The target was a protein from Comamonadaceae containing an IclR-type helix-turn-helix domain. Its binding site was almost entirely helical, a broad nonpolar surface mixed with polar and charged side chains.

Target sequence: MQDFSTMTQGQQFQAQRHRISFAMSNFTLPLLRGVYQAFGGDMLQCIVLGEIAEHNAGRWLAREDNDPQALEDLERHPEVLRPCNALSIAEATGIPRETVRRKVLTLIENGMVYRAENGQLFVHPSVPDKFESMTQAMVPALLEAAQRIQARLEP

The starting design was a 64-residue minibinder that met the site with two helices: MSEETYRELFEVMLRFIREVREALEEAEEKGGSIDSVTMYRLMILMNRALRSFLEILARDIEDS

A model of the two together, with the target as the first chain:
């Protein structure tokens, strides 16, 4: 058995690889399964939705005075949130523009994204509620995986 | 799975853990309950991690 007190982090990774991989898989596989089911097997929809959410809310989330009601009021979205369009999403994700446009249409049809009069895209306010159970389950599972991984890397 | 792919996935996992802990600490400072703003933040962090995982796995498949 190697002495972890003298090993680099890279050597610790290799000595514990199967246990660390197992801890990561115990977290990542249920998460991927849940996301797969939520998007009907179309993972590109998930990536596009997430990037729209990032563009819309990234700056707003950093504000100390962010008002939760602003997320639920569609008329306040152009004032509070940063708009985006299919081109900017394609550039950010590397997904071809026409593919992004097709996913956006599906997301609009499913009620997850809406398009303002000028063509700008916003995440629909119902989306956080739709993923609440998955998000709430994700946090304790992630923290448990963190503890298991840290236990394998500490002497 | 190659050693490089394993290491990249591990690095994504560590970053995701740190970001979620930071979001939860920020929520605790505001009063200790997870409100809709924090839920939105966690959703974004989850999607960032998911995108990184998928990009790394897709690259590994193409290289094999």
């Amino acid at each position: 058995m190697q002495d972890f007190s003298t090993m680099t982090q890279g050597q610790q990774f290799q000595a514990q690889r199967h246990r660390i991989s197992f801890a990561m898989s115990n977290f990542t596989l249920p998460l991927l399964r849940g996301v797969y089911q939520a998007f009907g097997g179309d993972m590109l929809q998930c990536i596009v939705l997430g990037e729209i959410a990032e563009h819309n809310a990234g700056r707003w989330l950093a504000r100390e005075d962010n008002d939760p009601q602003a997320l639920e009021d569609l008329e306040r979205h152009p004032e509070v949130l940063r708009p985006c369009n299919a081109l900017s999403i394609a550039e950010a994700t590397g997904i071809p523009r026409e593919t992004v446009r097709r996913k956006v249409l599906t997301l609009i049809e499913n009620g997850m994204v809406y398009r303002a009069e000028n063509g700008q895209l916003f995440v629909h306010p119902s989306v956080p509620d739709k993923f609440e159970s998955m998000t709430q389950a994700m946090v304790p599972a992630l923290l448990e995986a963190a503890q298991r991984i840290q236990a394998r890397l500490e002497p | 799975m190659s050693e490089e792919t394993y290491r990249e996935l591990f690095e994504v996992m560590l970053r995701f853990i740190r970001e979620v802990r930071e979001a939860l600490e920020e929520a605790e400072e505001k009063g200790g309950s997870i409100d809709s703003v924090t839920m939105y933040r966690l959703m974004i962090l989850m999607n960032r991690a998911l995108r990184s995982f998928l990009e790394i796995l897709a690259r590994d498949i193409e290289d094999s």

Every structure and outcome here reflects how a prediction model saw the interface, and none was measured in a laboratory. Each variant was made from the baseline, the best design up to that point.

The first swap, Tyr6Phe, changed a ring in the binder's first helix that lay against target Arg17, Ile20 and Ser21. The predicted effect was positive, and this variant became the baseline. Phenylalanine kept the same partners, suggesting that the patch suited a ring and had no use for the hydroxyl.

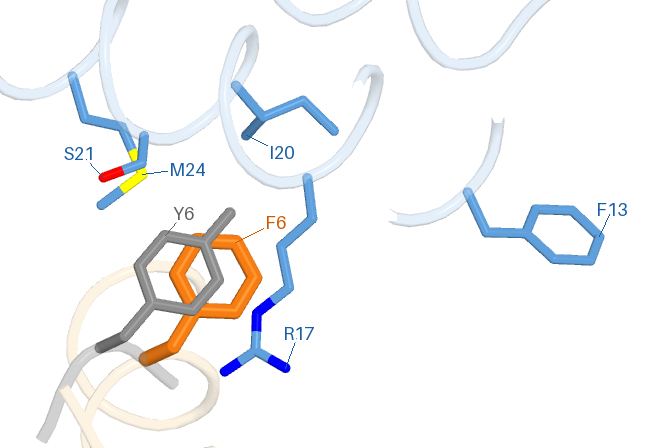
Tyr6Phe, with the old side chain gray, the new one orange, and target residues, including Arg17, Ile20 and Ser21, blue. The close-ups each come from a single predicted structure, whose polar contacts are dashed; the text counts only contacts that most of the models share.

Met13Phe replaced a first-helix residue touching target Met24, Phe27 and Leu142. By the model, binding was about as likely as before, so the baseline stood. The ring also reached target Ala145 and Ile149, so this hollow apparently accepted extra bulk without rewarding it.

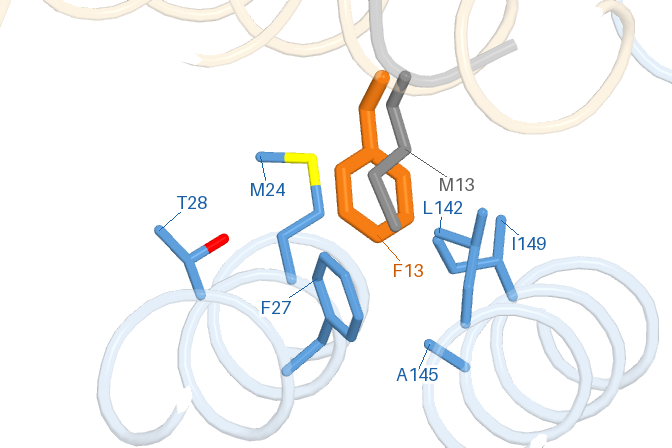
Met13Phe among target Met24, Phe27, Leu142 and Ile149.

In the second helix, Met39Leu altered a side chain resting on target Glu132 and Thr135. The predicted effect was neutral, and methionine stayed. Leucine held both contacts and added target Pro128, probably serving as an equivalent nonpolar cover.

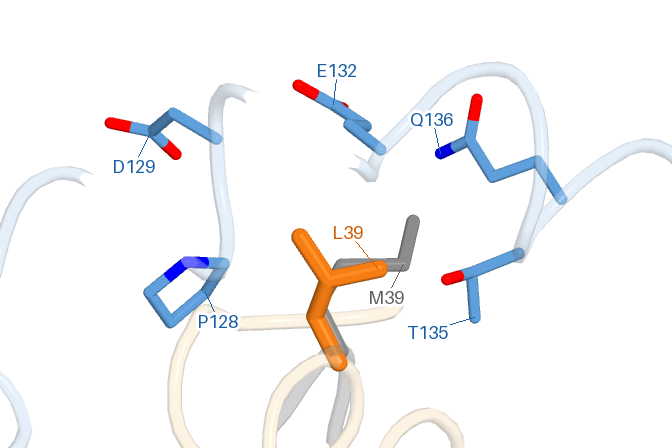
Met39Leu beside target Pro128, Glu132 and Thr135.

Leu9Gln changed a first-helix residue that only grazed target Met24. The model saw little difference, and the swap was dropped. Glutamine grazed the same residue, implying that this edge position could take a neutral polar group.

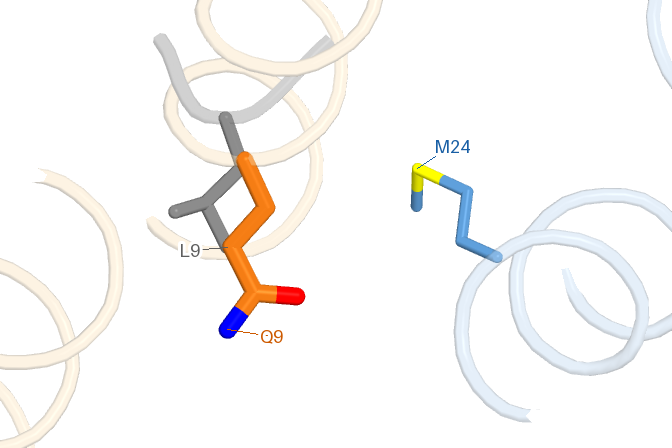
Leu9Gln near target Met24.

Met1Leu and Val20Ile came together. The binder's terminal methionine had brushed target Arg17 and Ser21, while its first-helix valine sat against target Leu142. This variant was far less likely to bind, by the model. Binder Leu1 made a backbone hydrogen bond to target Arg17, but Ile20 had no stable partner, and binder Met13 and Leu42 lost target Leu142 and Val139, respectively. Crowding at position 20 was plausible, though neither swap was tested alone.

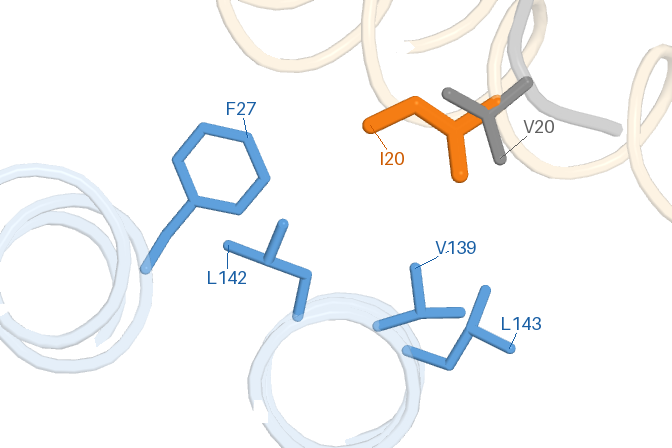
Val20Ile with target Val139, Leu142 and Leu143.

Another variant combined Glu3Gly, at a first-helix residue lightly touching target Arg17, with Leu42Arg, at a second-helix residue lying on target Thr135 and Val139. The predicted effect was strongly negative. The model could not place the binder reliably. A buried charge or a helix loosened by glycine could have been responsible.

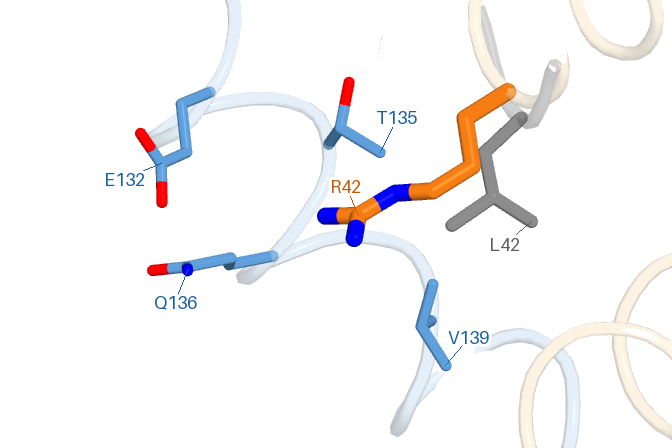
Leu42Arg with target Thr135, Gln136 and Val139.

Ile17Met was paired with Arg51Ser. The first-helix isoleucine had contacted target Leu142 and Ala146. The second-helix arginine had formed a salt bridge with target Glu51, hydrogen-bonded to the backbone of target Ala92 and leaned on target Thr93. Predicted binding became much less likely. No trustworthy arrangement emerged, so the likely cost of losing those polar links could not be separated from that of reshaping position 17.

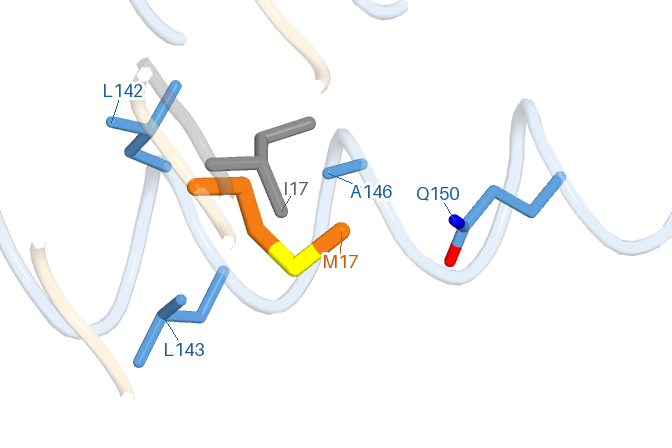
Ile17Met near target Leu142 and Ala146.

Glu22Lys reversed the charge of a first-helix residue with no lasting target contact. The model judged the effect sharply negative. Lysine found no partner either, while binder Leu50 and Leu54 gained target Leu31 and Met43, respectively. These contacts did not explain the result.

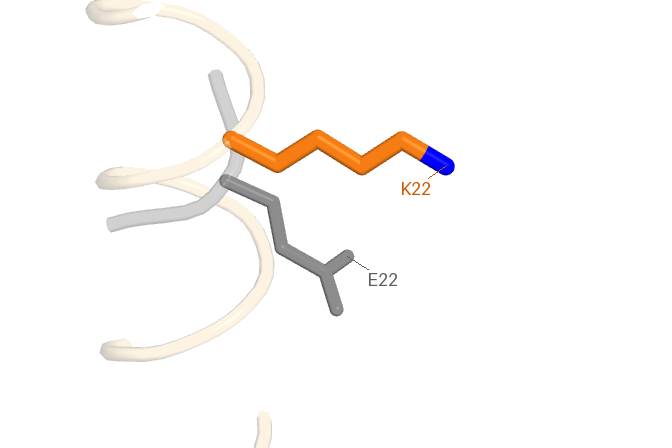
Glu22Lys, with no target residue near enough to draw.

Val20Met, made alone, replaced the valine beside target Leu142. By the model, binding was far less likely. Methionine still touched that leucine, but binder Met13, Phe16 and Leu42 lost target Leu142, Met138 and Val139, respectively. As with isoleucine, a larger side chain may have pried neighbouring contacts apart.

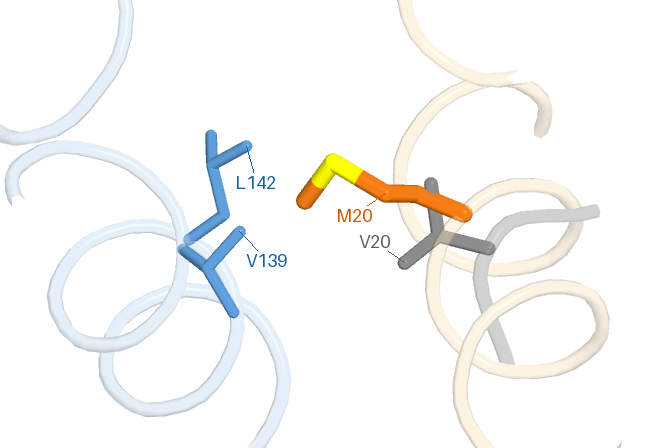
Val20Met beside target Val139 and Leu142.

Phe16Ala removed a first-helix ring nestled among target Phe27, Met138 and Leu142. A large negative effect was predicted. Alanine hardly reached target Leu142 and presumably left a cavity, which new contacts near the binder's amino terminus did not offset.

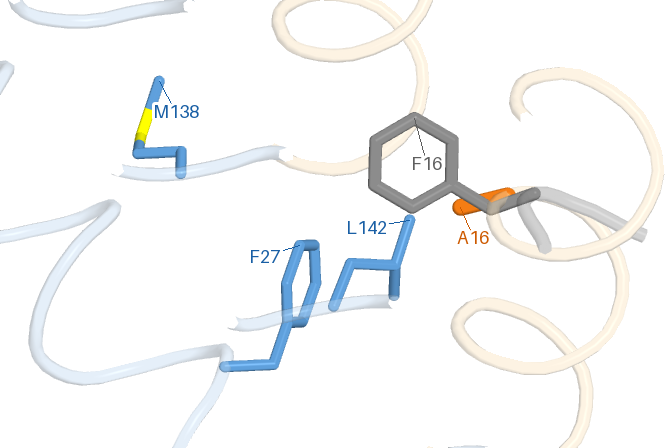
Phe16Ala among target Phe27, Met138 and Leu142.

Leu9Asp returned to the leucine skimming target Met24. This variant was much less likely to bind, according to the model, which found no dependable placement for it. Since glutamine had been tolerated, aspartate's charge or its poor fit to a helix was a likelier cause than the loss of leucine.

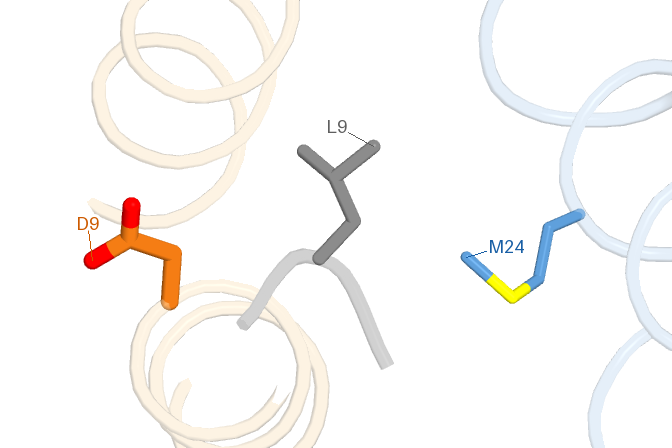
Leu9Asp laid onto the earlier design's pose, near target Met24.

Phe6Leu exchanged the ring lying along target Arg17, Ile20 and Ser21. The predicted effect was negative. Leucine kept target Ser21 and picked up target Phe13 but lost the other partners, suggesting that a flat ring spanned this patch better.

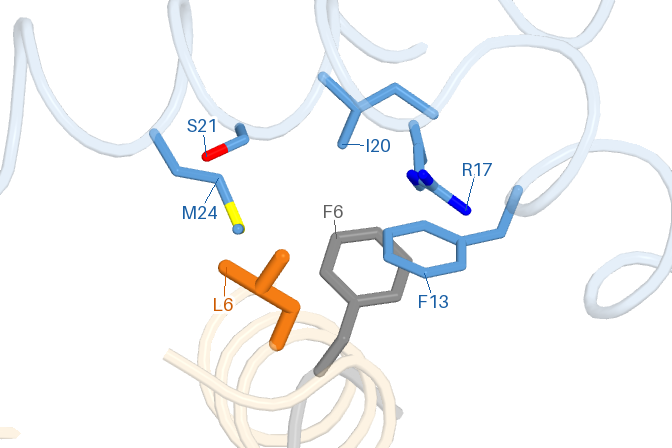
Phe6Leu with target Phe13, Arg17, Ile20 and Ser21.

Arg21Thr shortened a first-helix residue in glancing contact with target Leu143 and Ala146. The modelled likelihood of binding fell steeply. Threonine brushed only target Leu143, and binder Leu42 and Leu50 lost target Val139 and Met43, respectively. Threonine branches close to the backbone, which may have unsettled the helix.

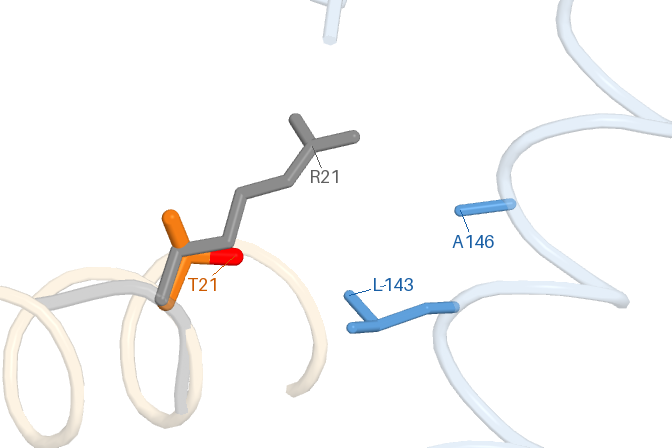
Arg21Thr near target Leu143 and Ala146.

With the baseline still carrying only Tyr6Phe, Met46Arg changed a second-helix residue set against target Leu31 and Met138. The variant was more likely to bind, by the model, and became the baseline. Arginine kept both partners, added target Met134 and hydrogen-bonded to target Thr135, while binder Phe10 and Leu14 gained contacts near the target's amino terminus. Its long stem probably stood in for methionine while its charged tip reached more polar surroundings.

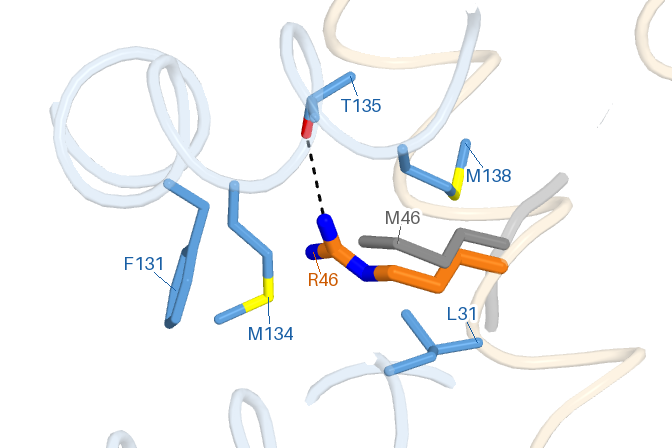
Met46Arg among target Leu31, Met134, Thr135 and Met138.

Ile17Leu moved a branch in the side chain touching target Leu142 and Ala146. The predicted effect was heavily negative. Leucine retained both partners, but binder Met13 traded target Leu142 for Ile149, and some contacts near the target's amino terminus vanished. Shape, beyond nonpolar character, seemed to matter here.

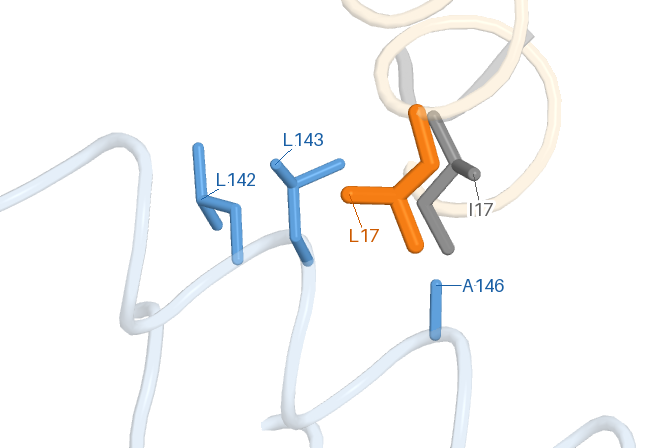
Ile17Leu beside target Leu142, Leu143 and Ala146.

Met43Tyr put a ring where a second-helix methionine had met target Val127. Predicted binding was essentially unchanged, and the baseline stayed. Tyrosine added target Ala53 and Phe131, but binder Tyr40 lost target Ala53, and binder Arg46 lost target Met134 and its hydrogen bond. Gains and losses may have cancelled.

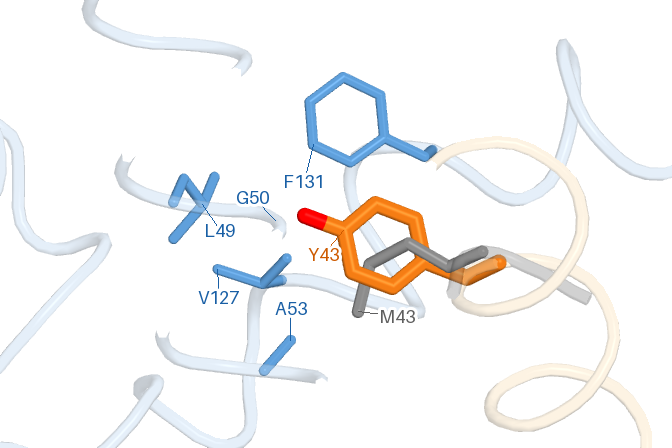
Met43Tyr among target Ala53, Val127 and Phe131.

Arg18Glu, at a first-helix position without a regular target partner, accompanied Met39Leu, at the methionine on target Glu132 and Thr135. The model registered no real change, and neither was kept. Glutamate made no steady contact and leucine held the same partners, consistent with two tolerant positions, although binder Leu42 and Arg46 lost some packing.

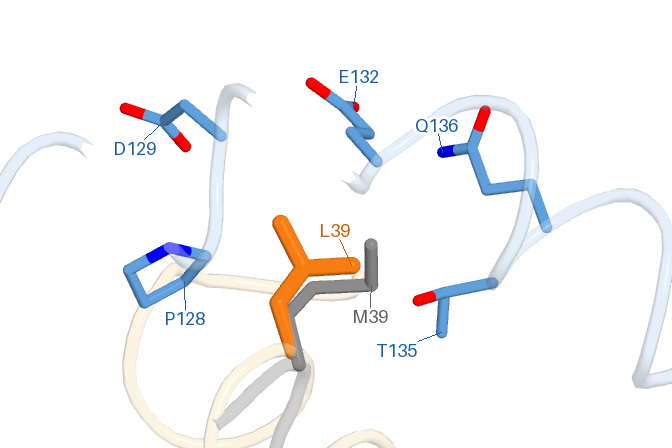
Met39Leu with target Glu132, Thr135 and Gln136.

Ile34Trp, at a loop residue with no persistent target contact, was combined with Met43Phe, at the methionine touching target Val127. The predicted effect was positive, and both were carried forward. Tryptophan lay on target Gln136 and Val139, while phenylalanine fitted among target Leu49, Ala53, Val127 and Phe131. Binder Ser36 and Arg41 gained hydrogen bonds to the backbone of target Pro68 and Leu61, respectively. Binder Arg46 lost its bond to target Thr135, which was apparently dispensable. Burying more nonpolar surface probably helped, but neither swap could be credited alone.

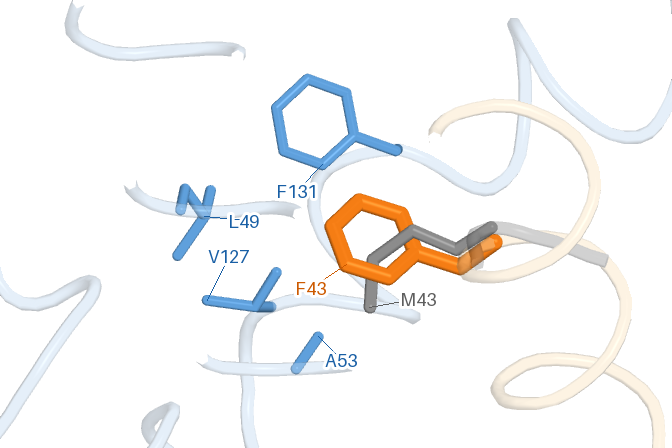
Met43Phe among target Leu49, Ala53, Val127 and Phe131.

The best design overall carried Tyr6Phe, Ile34Trp, Met43Phe and Met46Arg, and by the model it was far more likely to bind than the start.

Final sequence: MSEETFRELFEVMLRFIREVREALEEAEEKGGSWDSVTMYRLFILRNRALRSFLEILARDIEDS

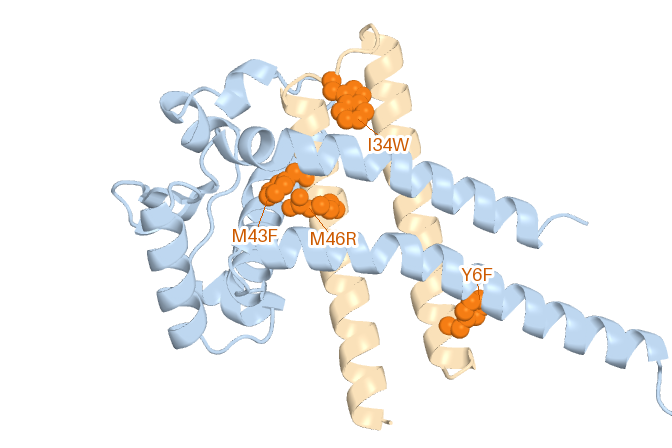
The final complex, with the target pale blue, the binder pale orange, and side chains that differ from the start as orange spheres.

The predictions favored a closely fitted nonpolar face on the binder's first helix: Phe6 along target Arg17 and Ile20, Phe10 on target Met24 and Ile149, and Met13, Phe16, Ile17 and a small Val20 around target Leu142. On the second helix, they favored keeping Leu42 on target Val139 and placing arginine at 46 along target Leu31 and Met138. Phenylalanine at 43 and tryptophan at loop position 34 were favored as a pair. The preferred design also retained salt bridges from binder Arg48 and Arg51 to target Glu54 and Glu51.

Binder positions 13 and 39 tolerated the nonpolar alternatives tried. The predictions argued against removing the rings at 6 and 16, reshaping 17, enlarging 20, or introducing aspartate at 9, threonine at 21 or lysine at 22, even though those last positions had little or no contact with the target.